User: What surface of the target does this minibinder cover? The target is a methionine--tRNA ligase sequence from the Microgenomates group, possibly a single domain.

Target: METINFEDFNKIDLRVGEILTAEKIPQTENLLRLVVDFGKLGKKKVITGIFRWYKPEELVGKQAIFVFNLAPKEIRGELSEAMILTAEQADGSYVIIVPQKKSPPGAKVF

Starting binder: GEKVKKTVDDIFEEVIDMNLTEKGQSFLFAGPKGLTKKEADEILKEIKKDERFKDYSVSFFEAPYDDDDPSKIIYVYKVTLK

This is the structural model for those sequences.
């Protein structure tokens, strides 16, 4: 219930990313490894636990919204450098957040 | 040509980055927009000749990439460690 001010929101760098590669991480139940193209901002590796709801074939070539400036975190021996935005559904599933229209990779979201 | 060679090199860069370690492990690579099927076939032929890929099998399939225009497709390359 705590509100934030504009300066707090501006600390988060949200970007459109285009999923260049996608792989199910072996011997995990739900982890995907993505390489995400942010245009002139470069590529970042993203580890995300959405395999139960999204197969690599559904993601590769698609755009989504990412937290770009997340501190890198090791997840199951893999380095994750950004975070894909998801929305939790009433049944406990997660859906990814995408631009409604195709955008330049790296486009600022605000 | 140049697009074919660049794409082969780009796929191999991702082979390095993905660092597959178990037989049968695979990843998908989104081919560049605007490839023709002939160019996609040529990329696959060049990969099959390329010694850097000797431990991998590679295939491709078509996939839409633009929800507003399903006629826009890319060639998605599947790279599998043998």
């Amino acid at each position: 219930m705590e509100t934030i001010n504009f300066e707090d929101f501006n600390k988060i760098d949200l970007r459109v990313g285009e999923i260049l590669t996608a792989e199910k991480i072996p011997q995990t139940e739900n982890l995907l490894r993505l390489v995400v193209d942010f245009g002139k901002l470069g590529k970042k590796k993203v580890i995300t636990g959405i395999f139960r709801w999204y197969k690599p074939e559904e993601l590769v070539g698609k755009q989504a919204i990412f937290v770009f400036n997340l501190a890198p975190k090791e997840i199951r021996g893999e380095l994750s450098e950004a975070m894909i935005l998801t929305a939790e559904q009433a049944d406990g599933s997660y859906v990814i957040i995408v631009p409604q229209k195709k955008s330049p990779p790296g486009a600022k979201v605000f | 040509g140049e697009k074919v060679k660049k794409t082969v090199d780009d796929i191999f860069e991702e082979v390095i980055d993905m660092n597959l370690t178990e037989k049968g492990q695979s990843f998908l690579f989104a081919g560049p927009k605007g490839l023709t099927k002939k160019e996609a076939d040529e990329i696959l032929k060049e990969i099959k000749k390329d010694e850097r890929f000797k431990d991998y099998s590679v295939s491709f399939f078509e996939a839409p990439y633009d929800d507003d225009d399903p006629s826009k497709i890319i060639y998605v390359y599947k790279v599998t460690l043998k």

Expert: It covers the target's strand from E18 to K24, the helix from P56 to L59, and nearby loops. The binder's first strand pairs with that target strand, its L28 and A30 making backbone hydrogen bonds to the target's A22 and L20. All structures and binding outcomes here are computed, not measured.

User: What do A30G in that strand and I74P in the third strand do?

Expert: Together they are predicted to weaken binding. The binder's A30 rests against the target's L20, and I74 grazes the target's G61, but this candidate has no reliable pose. Glycine adds flexibility and proline removes a backbone hydrogen bond donor, so either could unsettle a strand. The starting design remains the template, the best so far and the base for each candidate.

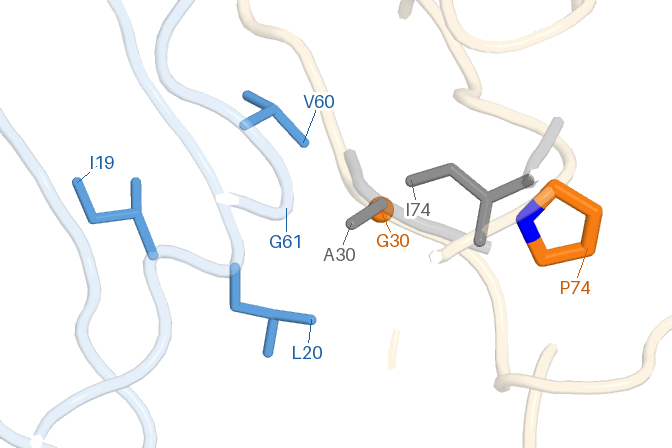
A30G and I74P near the target's L20 and G61, with old side chains gray, new ones orange and target residues blue. These views use one predicted model apiece and draw its polar contacts as dashes; only those that persist from model to model count as bonds in the text.

User: How about L28I in the first strand with D67A in a loop?

Expert: Predicted affinity falls, and the placement becomes uncertain. The template's L28 packs against the target's P56, E57 and V60, while D67 only brushes the target's K62. Isoleucine branches nearer the backbone and may fit that patch poorly, but the two effects cannot be separated.

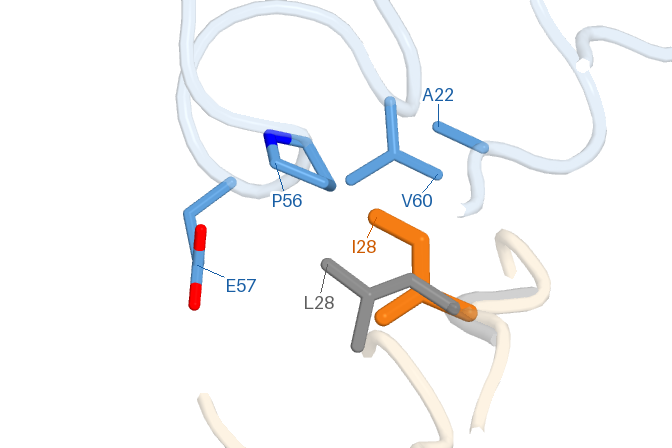
L28I, laid onto the earlier pose, with the target's A22, P56, E57 and V60.

User: And I74M alone?

Expert: It is expected to hurt. No dependable pose emerges, and the original isoleucine's faint contact with the target's G61 does little to explain why.

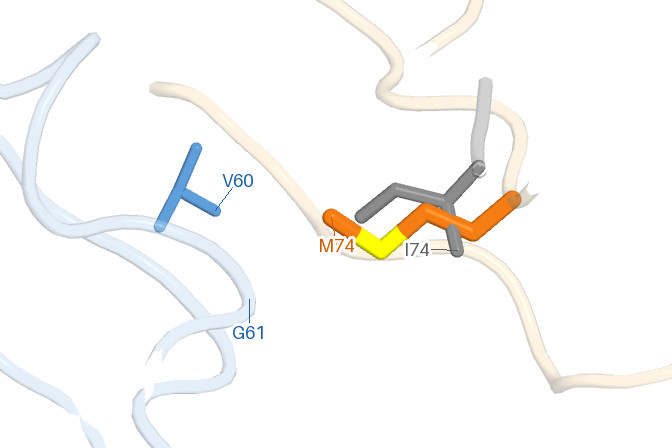
I74M beside the target's V60 and G61.

User: What about the binder's L20A, in a loop, with A30R?

Expert: Predicted affinity is lower, with no trustworthy pose. The leucine only skims the target's E23, whereas the alanine sits in the strand pairing. A long, charged arginine may be hard to accommodate there, though either mutation could be responsible.

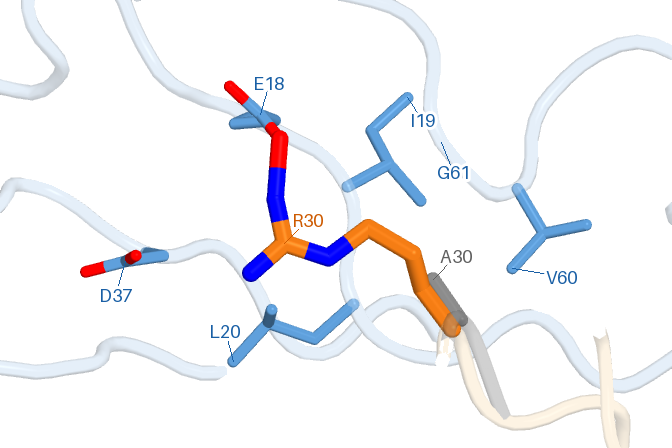
A30R near the target's E18, I19 and L20.

User: What does A30N do by itself?

Expert: It is predicted to weaken binding, again leaving the pose unresolved. Alanine's methyl group suits the target's nonpolar L20, and a larger, polar asparagine probably fits less well.

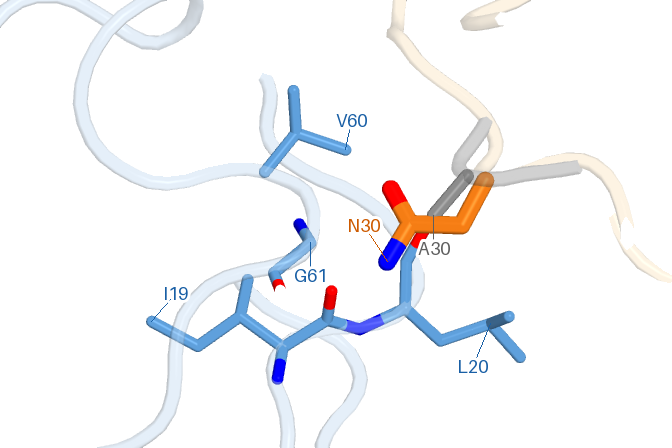
A30N, laid onto the earlier pose, near the target's I19 and L20.

User: How does A63K, in the second strand, fare?

Expert: Predicted affinity rises sharply. Alanine has no consistent contact, but lysine reaches across to lie against the target's E58 and hydrogen bond to the backbone of its V60. A positive amine plausibly suits the exposed carbonyls at the end of this acidic helix. The binder's E22 also gains packing against the target's P26. This candidate becomes the template.

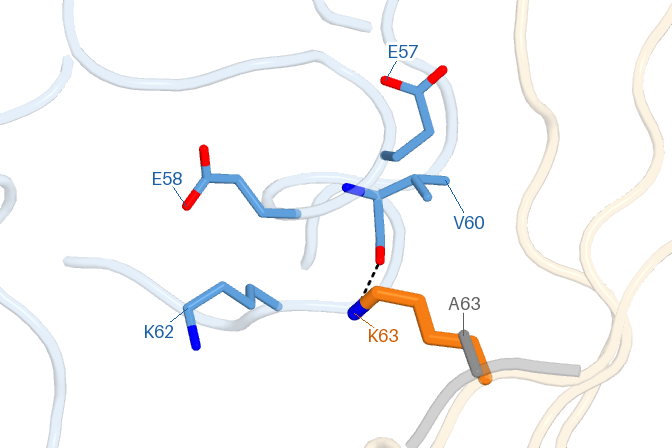
A63K with the target's E57, E58, V60 and K62.

User: What does I74M do on this template?

Expert: Predicted affinity is about the same. Methionine sits more fully against the target's G61, and the binder's D17 and K63 gain a salt bridge to the target's K43 and a hydrogen bond to its E57 backbone, respectively. However, the binder's E22 loses a hydrogen bond to the target's Q27. The template stays.

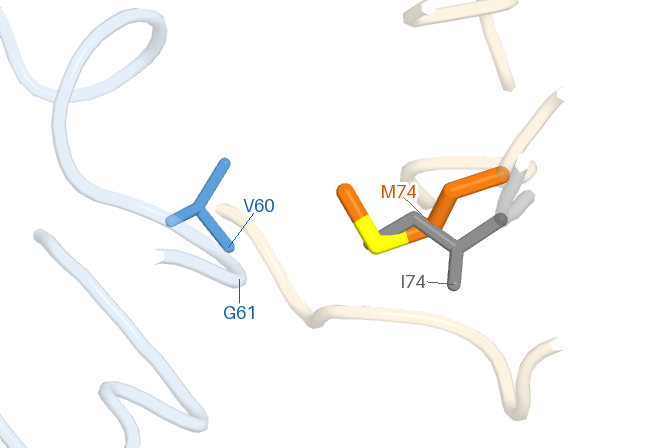
I74M next to the target's V60 and G61.

User: And A30Q?

Expert: It is expected to hurt badly. Glutamine keeps alanine's contacts and adds hydrogen bonds to the target's E18 and I19 backbone. Yet the binder's F29 loses its packing on the target's L20, and the binder's E14 loses its salt bridge to the target's K43. The larger side chain may shift its neighbors at a cost that new bonds cannot repay.

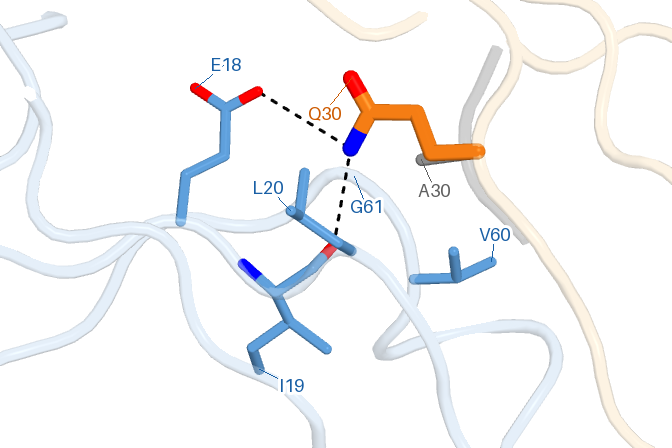
A30Q with the target's E18, I19 and L20.

User: What about the loop mutation Y65E?

Expert: Predicted affinity barely moves. Tyrosine's backbone hydrogen bond to the target's K102 gives way to packing and a salt bridge with that lysine, and the binder's D67 pairs with the target's K62. Water may blunt the value of such surface charge pairs. Tyrosine is kept.

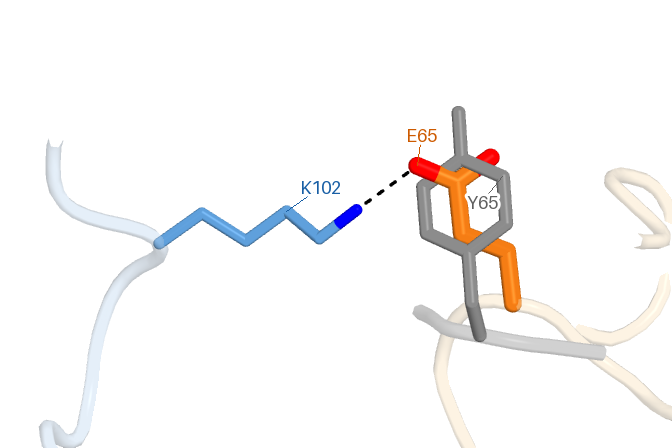
Y65E beside the target's K102.

User: How does F29V, in the first strand, compare?

Expert: It is predicted to weaken binding. Valine still touches the target's L20 and T21, but offers less hydrophobic surface than phenylalanine, which may loosen the fit. The binder's A30 and E22 also lose their packing against the target's L20 and P26, respectively.

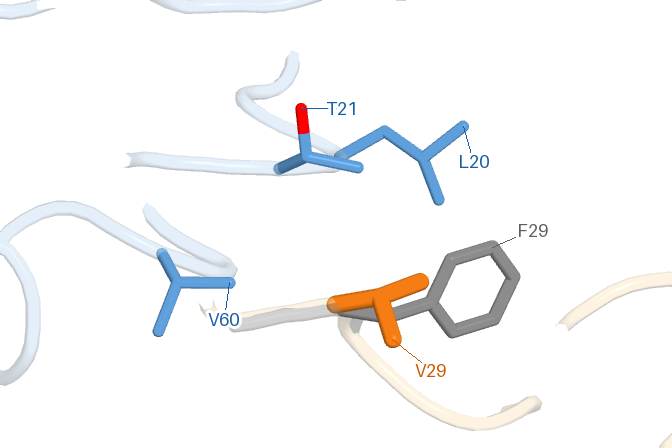
F29V with the target's L20, T21 and V60.

User: What happens with E14Q in the first helix?

Expert: Binding is predicted to stay much the same. Glutamine keeps glutamate's contact with the target's T21 but loses the packing on its L20 and the salt bridge to its K43. The binder's D66 meanwhile settles against the target's K102. That salt bridge seems dispensable here, though the mutation is not adopted.

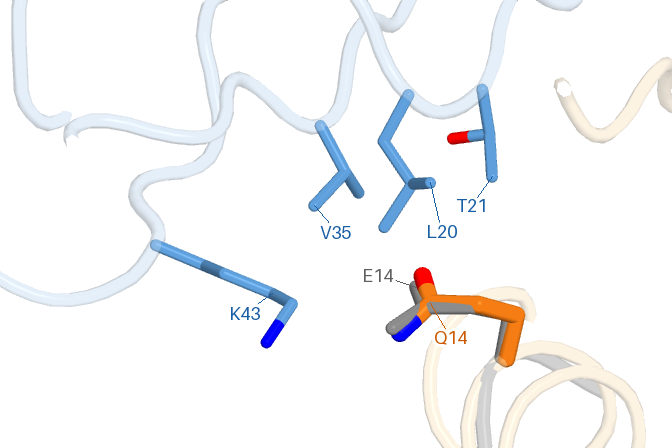
E14Q near the target's L20, T21, V35 and K43.

User: And E13W, next door?

Expert: Predicted affinity falls. The template's glutamate forms a salt bridge with the target's K43, which tryptophan hardly reaches. A bulky, neutral ring apparently offers nothing to replace that attraction.

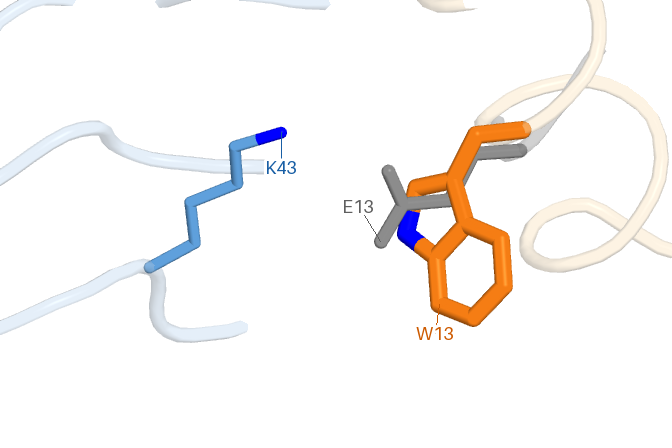
E13W beside the target's K43.

User: What about F27W in the first strand with D67E?

Expert: Predicted affinity is much lower. Tryptophan lies against the target's T21 and E23 just as phenylalanine does, and neither acid at binder position 67 holds a lasting contact. The contacts do not explain the drop. Crowding by the larger ring is possible, but neither mutation is isolated.

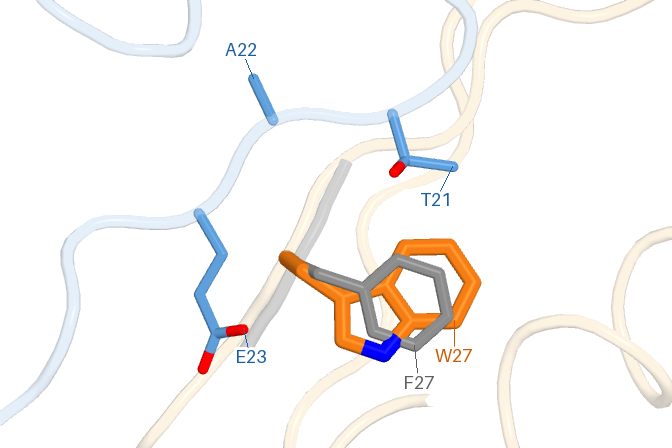
F27W with the target's T21, A22 and E23.

User: How does E22M, in a loop, do?

Expert: It is expected neither to help nor to hurt. Methionine keeps glutamate's packing against the target's P26 and gives up the hydrogen bond to its Q27, suggesting that this bond contributes little. Glutamate stays.

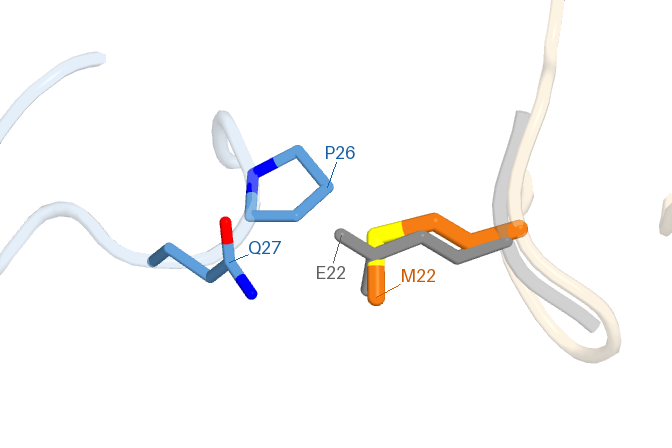
E22M beside the target's P26 and Q27.

User: And F27L with F60Y in the second strand?

Expert: The pair is predicted to strengthen binding. Leucine retains the contact with the target's T21 but not its E23, and neither ring at binder position 60 steadily touches the target. The binder's F61 gains packing on the target's E57, K63 bonds to that residue's backbone, and Y65 bonds to the target's E18. The first two also appear in candidates that fare worse, so they are an incomplete explanation. A smaller residue at 27 may let the sheet settle, but neither mutation can be credited alone. Both enter the template.

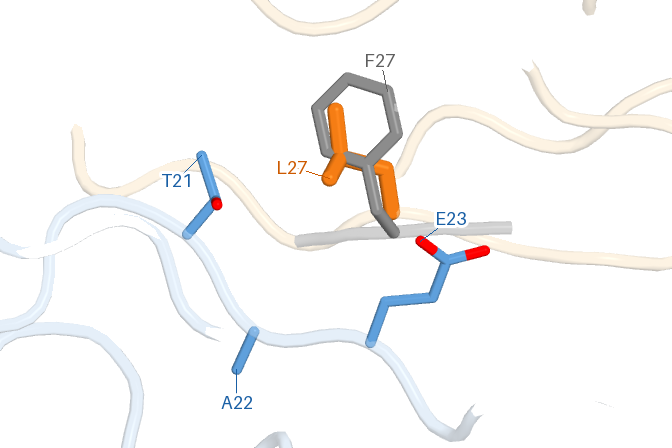
F27L with the target's T21, A22 and E23.

User: What does I74M do in this setting?

Expert: Predicted affinity is lower. Where isoleucine grazes the target's V60 and G61, methionine packs against G61. The binder's Y65 loses its contacts with the target's E18 and K102, and the binder's K33 comes close to K102, pairing like charges. Methionine offers no predicted gain on any of these templates, perhaps because isoleucine supports a strand better.

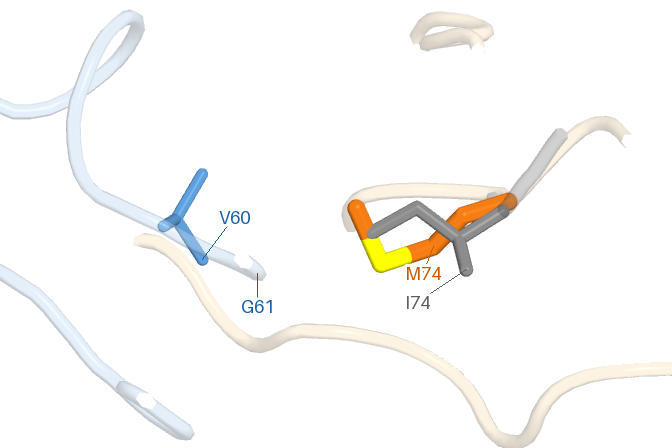
I74M near the target's V60 and G61.

User: What about L20D in the binder's loop?

Expert: It is expected to help. Leucine only skims the target's E23, and aspartate has no stable contact, so the effect is probably indirect. The neighboring N19 now hydrogen bonds through its backbone to the target's E23 and packs against its P26, while the binder's E13 gains a salt bridge to the target's K43. The binder's M18 and Y65 lose contacts with the target's R33 and E18, respectively. Aspartate often suits turns and may reshape this loop. The mutation is carried forward.

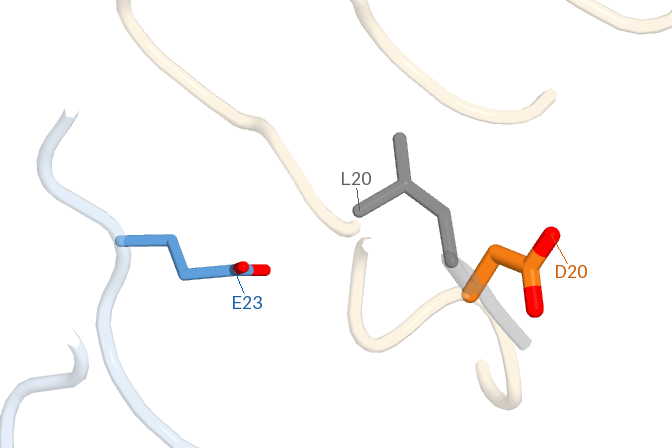
The binder's L20D near the target's E23.

User: Which design comes out best, and what does this target want?

Expert: The best combines A63K, F27L, F60Y and L20D, with a confidently modelled interface and much higher predicted affinity than the start.

Final binder: GEKVKKTVDDIFEEVIDMNDTEKGQSLLFAGPKGLTKKEADEILKEIKKDERFKDYSVSYFEKPYDDDDPSKIIYVYKVTLK

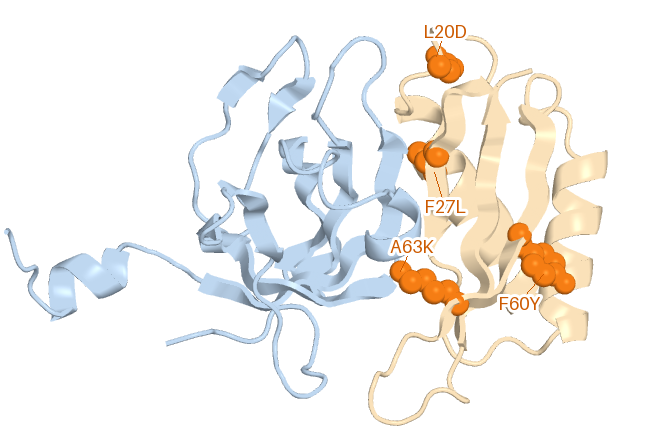
The whole final complex, with the target pale blue, the binder pale orange and side chains that differ from the start as orange spheres.

The predictions favor a binder strand paired with the target's L20 to A22. On the binder, that means leucine at 28 against the target's P56, E57 and V60, a large hydrophobic residue at 29 against its L20 and T21, and a small alanine at 30. Leucine at 27 is favored too, though only in combination with tyrosine at 60.

Around that strand, they favor lysine at binder position 63 reaching the backbone at the end of the target's acidic helix, an acid at 13 facing the target's K43, and aspartate in the loop at 20. Binder positions 14, 22 and 65 tolerate the substitutions tried. The predictions argue against larger polar residues at 30, shrinking 29 to valine, tryptophan at 13 and methionine at 74, and, less certainly, against tryptophan at 27.